Designing a minibinder against a DinB family protein from Geothrix

A proline sits midway along a helical, leucine-rich stretch of the target, a DinB family protein from Geothrix, with arginines around the edges. A 78-residue minibinder lies against this stretch. All structures and binding effects described here are computed, and none is measured.

Target sequence: MKGDAPALLQALDDRRRALLASLETLDPGTLQARPAPGAWSILEIVEHLVVAEQVILQGLPDPAALVDRPRSLRQRCTYPLVLLVLRLGIPVKVPSRRMLPTGTVPLAELRDRWDATHRWLRAYAEGLPPGGAGRAVFSHPVCGPITLSQALRMDRLHLEIHARQIKERRPA

Starting design: QEESSSSSGGFSRRELARLYAIAKAALRAFINENGDFDDDEIDDIVDFVIDELFEDAGIDDEALKQRFKDFLKDFLKQ

Predicted complex (target, then binder):
Amino acid sequence: MKGDAPALLQALDDRRRALLASLETLDPGTLQARPAPGAWSILEIVEHLVVAEQVILQGLPDPAALVDRPRSLRQRCTYPLVLLVLRLGIPVKVPSRRMLPTGTVPLAELRDRWDATHRWLRAYAEGLPPGGAGRAVFSHPVCGPITLSQALRMDRLHLEIHARQIKERRPA
Amino acid sequence: QEESSSSSGGFSRRELARLYAIAKAALRAFINENGDFDDDEIDDIVDFVIDELFEDAGIDDEALKQRFKDFLKDFLKQ
């Protein structure tokens, strides 16, 4: 299975653009309302998606300096379980304070930032040598070494978790 | 006789047994910690996890993959 990264990136772009488009019809009060103390508003969830992506993906190494990293049997079993946690939407704590939303960034600015991150990510993926997307280049804090394709699969599932949370916050 | 000639991703018979044991323990713990899954949900969980595990490990032996799935589904539905 070659070339997973371009298809995964396209799917991410389509989904995030559809999500953003659906939010542009909502009034500011709906975007900013928190459903409970300590819970995020829609706007805060979008900010988290943008910031979490920047934190996780922008640490990828120069395509010219890719180095495969070995994986243990435990790490190989852990990766599918992390994907399952994300697929099922099981609550986990945000792994870094840098991924927490401020609640102060307007939607238009979040869209611009998110667009810029995905332009960078597309350029990165296009600059990879043949087979580069299949190399374990990213050190995940739970799974250990993962490939770009694996990181994009996680990002897709992470996006879907939060899209469901946004849907729950929308008016009927 | 030597190891199966189908692609096992370069894993020996012993390493495959260890992989199964690790996956079995991890799935049991996951299910115990995360709720009452019905039999259809357990089937879906096992299918998803083993598909991803074999893809990640580069093992394209469909018979072995199905055996992993069958054994784990039976085990987890007890």

The binder's first helix runs along the target from L73 to I90. Its second covers the proline, P80, along with the target's L83 and L84, and brings acidic side chains to the target's R71, R76 and R153. Each variant is made from the best design so far and compared with it. All changes are in the binder.

The first variant is L19W, in the first helix, where the leucine rests against the target's L73. Carrying L19W, the binder is predicted to bind worse than the starting design. The tryptophan meets the target's C77 instead, and the binder's L53 loses the target's R76. The ring may be too bulky to sit where the leucine does.

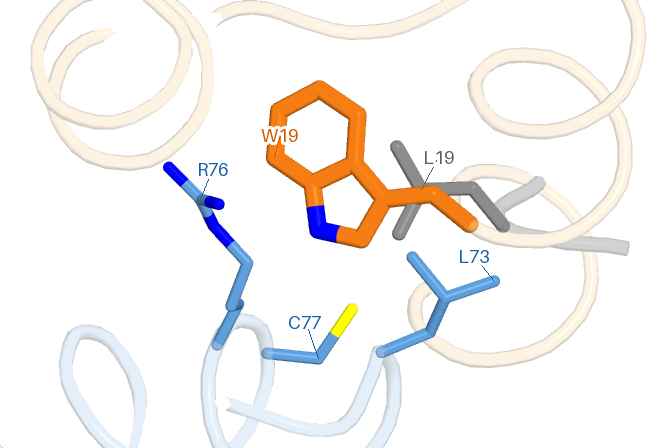
L19W beside the target's L73, R76 and C77, with the old side chain in gray, the new one in orange and target residues in blue. Dashes in these pictures mark polar contacts in a single prediction; the discussion ignores those that don't recur across predictions.

F48L replaces a second-helix phenylalanine that lies across the target's L83, L84 and R87. It is likely a large setback. The binder can no longer be placed reliably on the target. Leucine is still hydrophobic, so the broad, flat ring probably matters in itself.

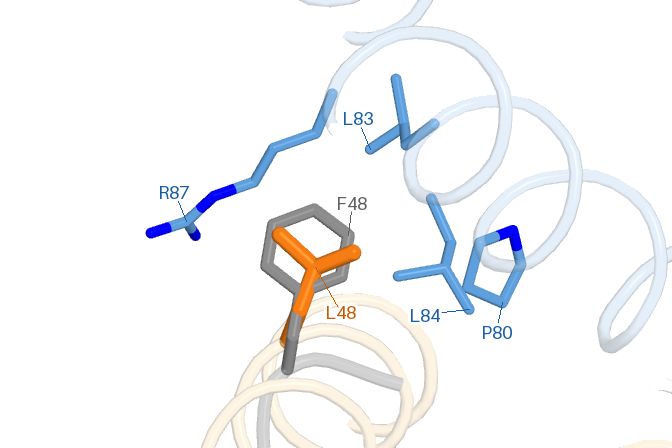
F48L with the target's P80, L83, L84 and R87.

F11I+E52Y changes a loop residue touching the target's L73 and R76, and a glutamate that lies against its P80 and L83 and pairs with its R153. After these changes, the binder is expected to show a large loss in affinity. I11 makes no lasting contact. Y52 meets the target's Y79 and P80 and hydrogen-bonds to Q150, but the salt bridge is gone, and the binder's L19, V49 and L53 each lose a contact. Either change could be responsible.

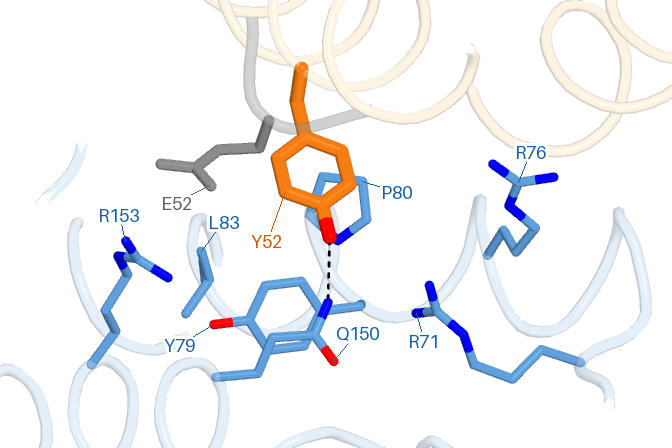
E52Y with the target's R71, R76, Y79, P80, L83, Q150 and R153.

F48A+E55L alters the ring over the target's L83, L84 and R87, and a glutamate that only grazes its R153. The pair leaves the binder's predicted hold much looser, with no dependable binding position. Given F48L, losing the ring may be explanation enough, though E55L is not tested alone.

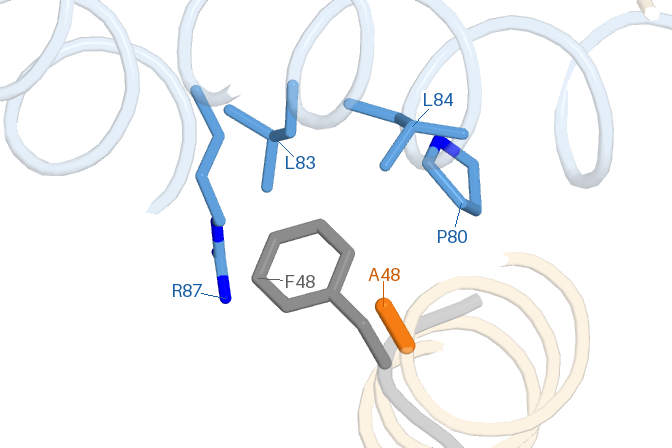
F48A with the target's P80, L83, L84 and R87.

L27A+F48Y shortens a first-helix leucine that brushes the target's L81 and adds a hydroxyl to the ring on its L83, L84 and R87. Incorporating both is predicted to reduce affinity sharply. The modelled complex is too uncertain to read. A hydroxyl may be awkward to bury among leucines, but L27A could also contribute.

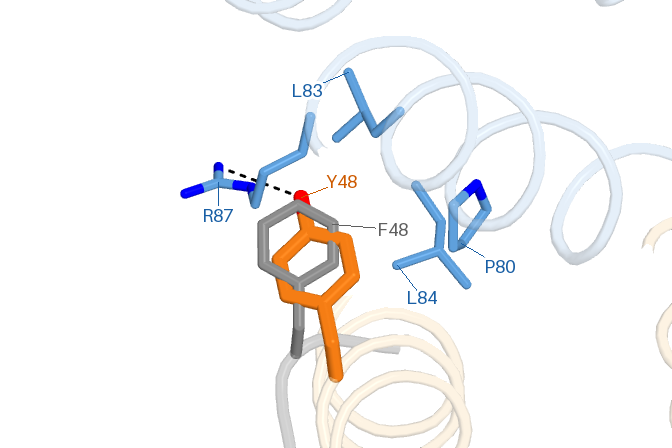
F48Y with the target's P80, L83, L84 and R87.

L19G+V49L removes a side chain from the target's L73 and enlarges a valine that sits against its P80 and L84. Here the pair greatly lowers predicted binding, and no clear arrangement emerges. Glycine may leave a gap and loosen the helix, while leucine may crowd the valine's space.

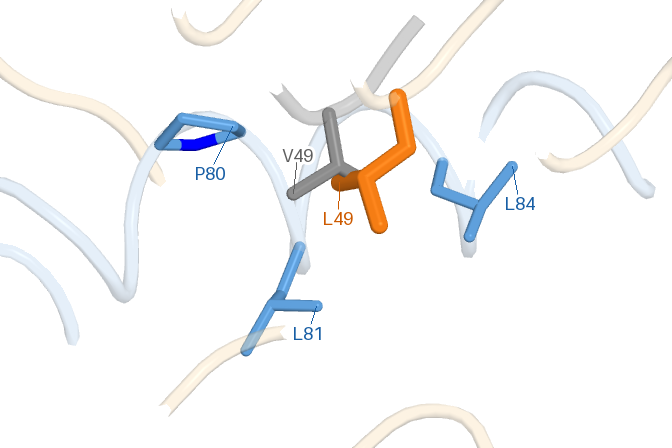
V49L with the target's P80, L81 and L84.

L27M+N34D changes the leucine near the target's L81 and an asparagine touching its I90. Carrying these, the binder is predicted to bind far worse, and its placement is uncertain. A charge beside a hydrophobic isoleucine could be costly, although the methionine's share is unknown.

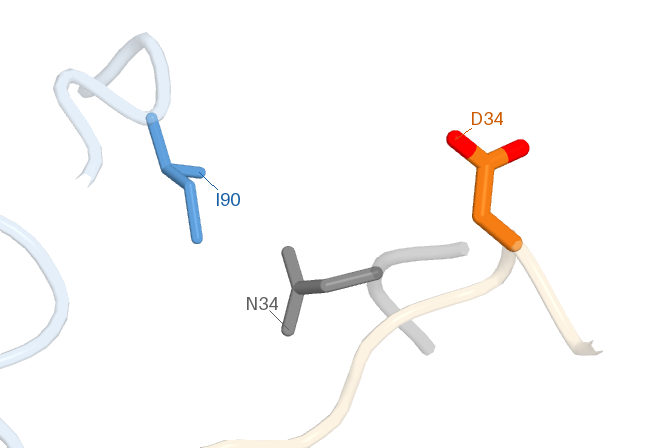
N34D beside the target's I90, with the variant laid onto the earlier design's pose.

D56E lengthens a second-helix aspartate that forms salt bridges with the target's R71 and R76, has a backbone hydrogen bond with R76, touches Y79 and hydrogen-bonds to Q150. It is likely a major setback. No trustworthy complex results. Since the charge is unchanged, this polar cluster seems sensitive to the side chain's length.

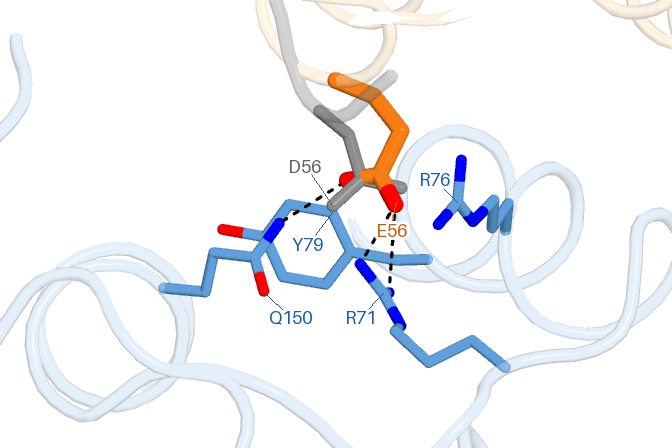
D56E with the target's R71, R76, Y79 and Q150.

E15D+E52S shortens a first-helix glutamate that skims the target's L73 and the one that meets its P80, L83 and R153. After both changes, the binder is expected to show much lower affinity, and it finds no definite position. Serine, like the earlier tyrosine, cannot form the salt bridge, which fits a need for acid at 52 without proving it.

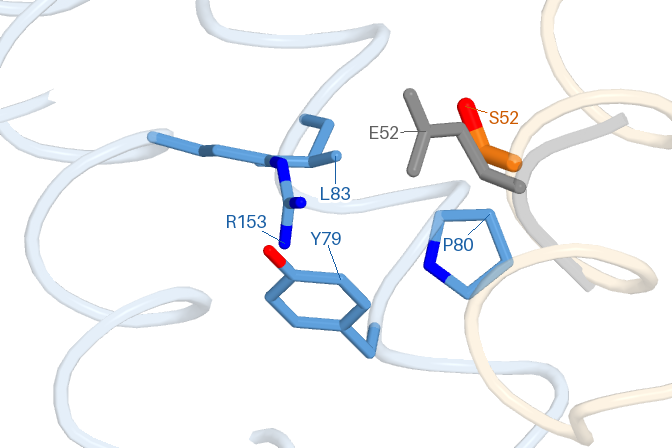
E52S with the target's Y79, P80, L83 and R153.

S8I+I22L changes a loop serine with no regular target contact and a first-helix isoleucine against the target's L73 and C77. The pair leaves the predicted hold tighter and is carried forward. I8 stays clear of the target, while L22 meets its L73 and R74. Leucine suits a helix better than isoleucine and may fit this surface better, though the two changes are not separated.

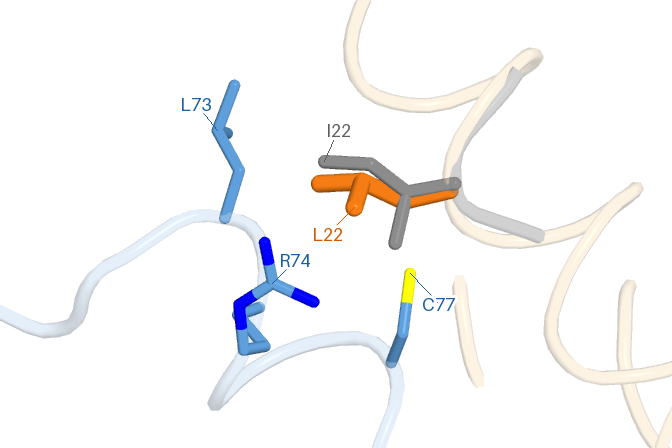
I22L with the target's L73, R74 and C77.

R18E reverses the charge of a first-helix residue lying against the target's L73. Incorporating it is predicted to boost affinity, and it is kept. E18 touches the same leucine and makes no new salt bridge, so the contacts do not explain the gain. An acid is plausibly more comfortable than a base near the target's R74 and neighboring arginines.

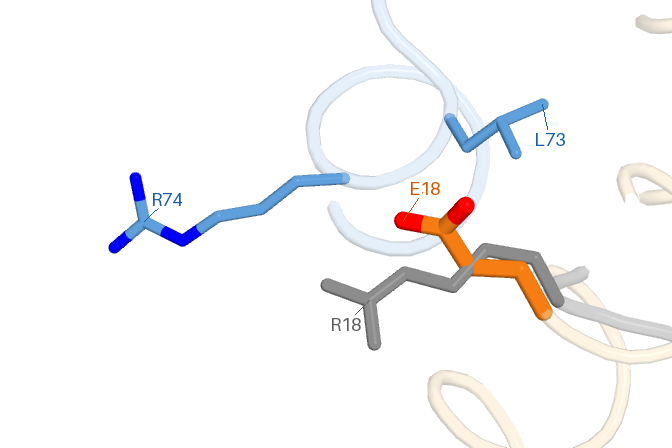
R18E with the target's L73 and R74.

A26G+A57N replaces alanines that make only glancing contact with the target's L81 and R76, respectively. Here the pair raises predicted binding, giving a new best design so far. G26 still just skims L81, while N57 lies against R76 and hydrogen-bonds to it. The binder's L53 loses that arginine, and D56 loses its salt bridge and backbone bond to it. Meanwhile, the binder's L22 gains the target's C77, and its L27 and V49 gain L81. The new hydrogen bond may help, as may closer seating allowed by glycine.

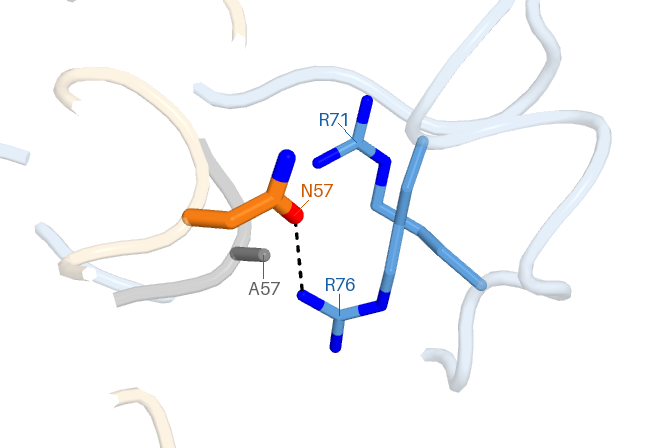
A57N with the target's R71 and R76.

E15R+L19Q changes two residues that both now rest on the target's L73. Carrying them, the binder is predicted to bind far worse than the best design so far. Its position cannot be pinned down. Arginine adds positive charge near a basic surface and glutamine puts a polar group in a hydrophobic contact, so both are suspects.

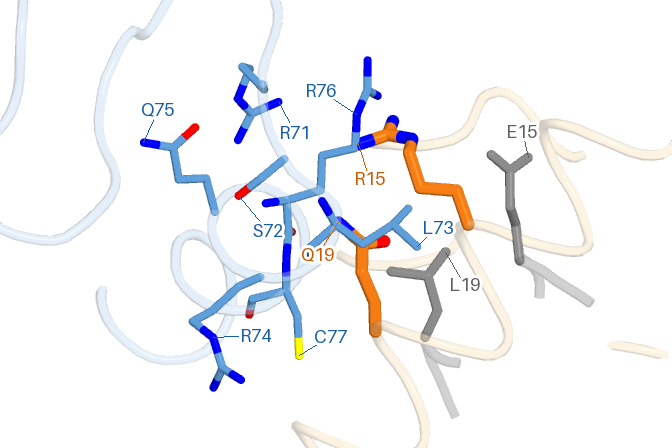
L19Q and E15R with the target's R71 through C77, the variant laid onto the earlier design's pose.

F48A+D56E combines removal of the ring from the target's L83, L84 and R87 with lengthening of the aspartate at its R71, Y79 and Q150. This is likely a severe setback. A48 has no stable contact, while E56 keeps Y79 and Q150 and trades R71 for R153. The uncovered leucines and the shifted salt bridge may both count.

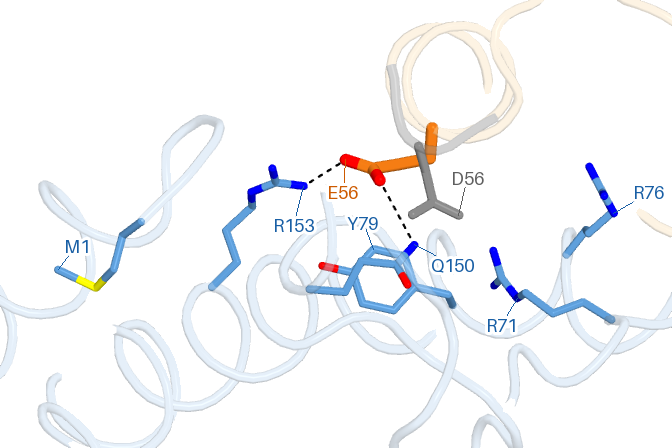
D56E with the target's M1, R71, R76, Y79, Q150 and R153.

L19R puts arginine in place of the leucine on the target's L73. After L19R, the binder is expected to show a steep loss in affinity, and the modelling settles on no credible placement. This lone change suggests that a positive charge is ill suited to a hydrophobic spot flanked by target arginines.

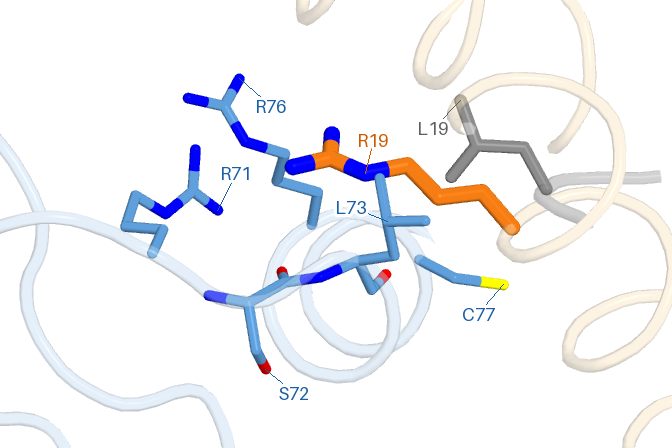
L19R with the target's R71, S72, L73, R76 and C77, the variant laid onto the earlier design's pose.

L19M+A21L+D74V changes that same leucine on the target's L73, plus first-helix and third-helix residues that make no consistent target contact. Together they leave the predicted hold tighter, and all are carried forward. M19 reaches both the target's L73 and C77, while the binder's L21 and V74 remain off the interface. A flexible hydrophobic chain may span what leucine and tryptophan each cover in part, though the other changes could act through the binder's fold.

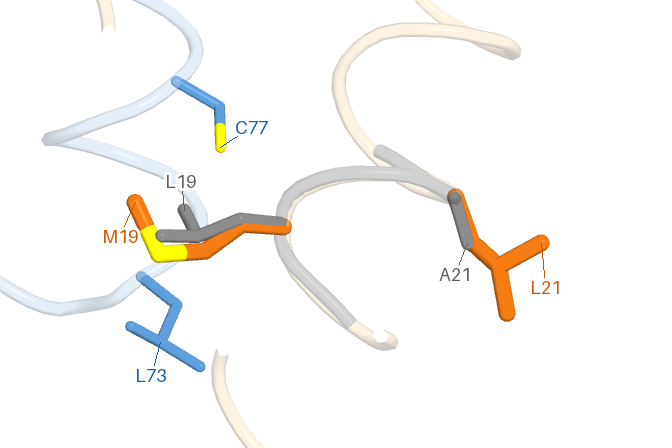
L19M and A21L with the target's L73 and C77.

F11M+D56E changes the loop ring on the target's L73 and R76, and the aspartate that now pairs with its R71 and R153 while meeting Y79 and Q150. Incorporating the pair is predicted to reduce affinity. M11 only brushes the ring's partners, and the binder's E15 loses L73. E56 keeps R71, Y79 and Q150 and touches R76, but gives up R153. Thinner coverage of L73 and the lost salt bridge are both plausible costs.

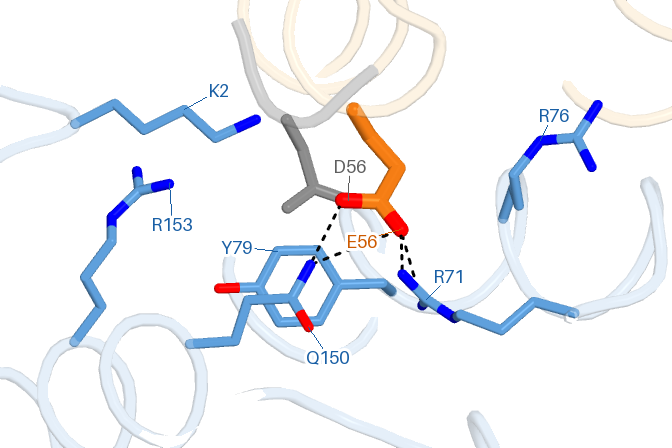
D56E with the target's K2, R71, R76, Y79, Q150 and R153.

A23G+F30W changes a first-helix alanine with no sustained target contact and a ring that lies among the target's L84, V85, L88 and I90. Here the pair lowers predicted binding greatly. W30 keeps those partners and G23 grazes the target's C77, but the binder's F37 loses L88 and its D56 loses R153. The larger ring may displace its neighbors, or glycine may weaken the helix.

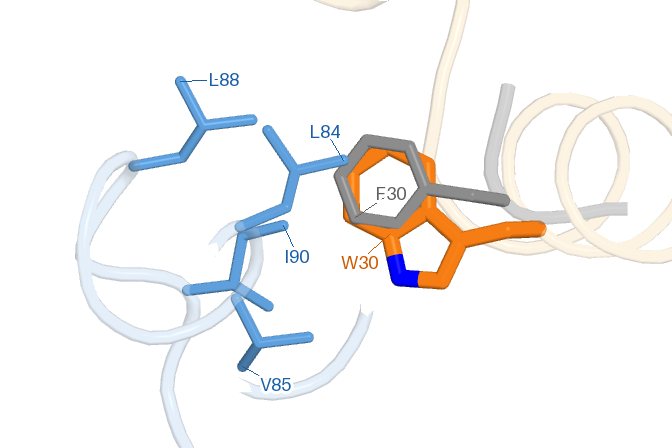
F30W with the target's L84, V85, L88 and I90.

The best design overall carries S8I+R18E+L19M+A21L+I22L+A26G+A57N+D74V. It is predicted to bind far better than the start, and its interface is modelled with confidence.

Final design: QEESSSSIGGFSRRELAEMYLLAKAGLRAFINENGDFDDDEIDDIVDFVIDELFEDNGIDDEALKQRFKDFLKVFLKQ

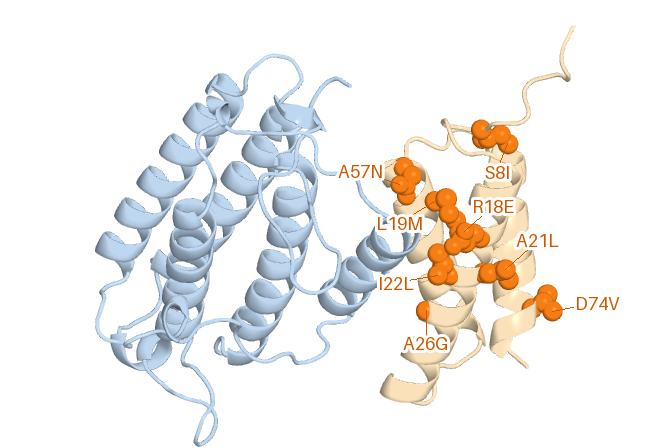
The whole final complex, with the target in pale blue, the binder in pale orange and side chains that differ from the start as orange spheres.

The predictions favor hydrophobic cover of the right size along the target's helical stretch. Around the target's L73 and C77, that means the binder's F11, M19 and L22, with glutamate preferred to arginine at 18. Over the target's L81 to I90, it means F30 and F48, supported by L27, N34, F37, I45 and V49. At the polar edge, the favored design has E52 paired with the target's R153, the short D56 reaching its R71, Q150 and R153, and N57 hydrogen-bonded to its R76.

The clearest predicted penalties, each seen with a single change, come from tryptophan or arginine at binder position 19, leucine at 48 and glutamate at 56. Combined changes also argue, less firmly, against any other replacement of F48, removing the ring at 11 or the acid at 52, and enlarging 30 or 49. In these models, the target favors closely fitted hydrophobic side chains on its leucines and well-placed acids beside its arginines.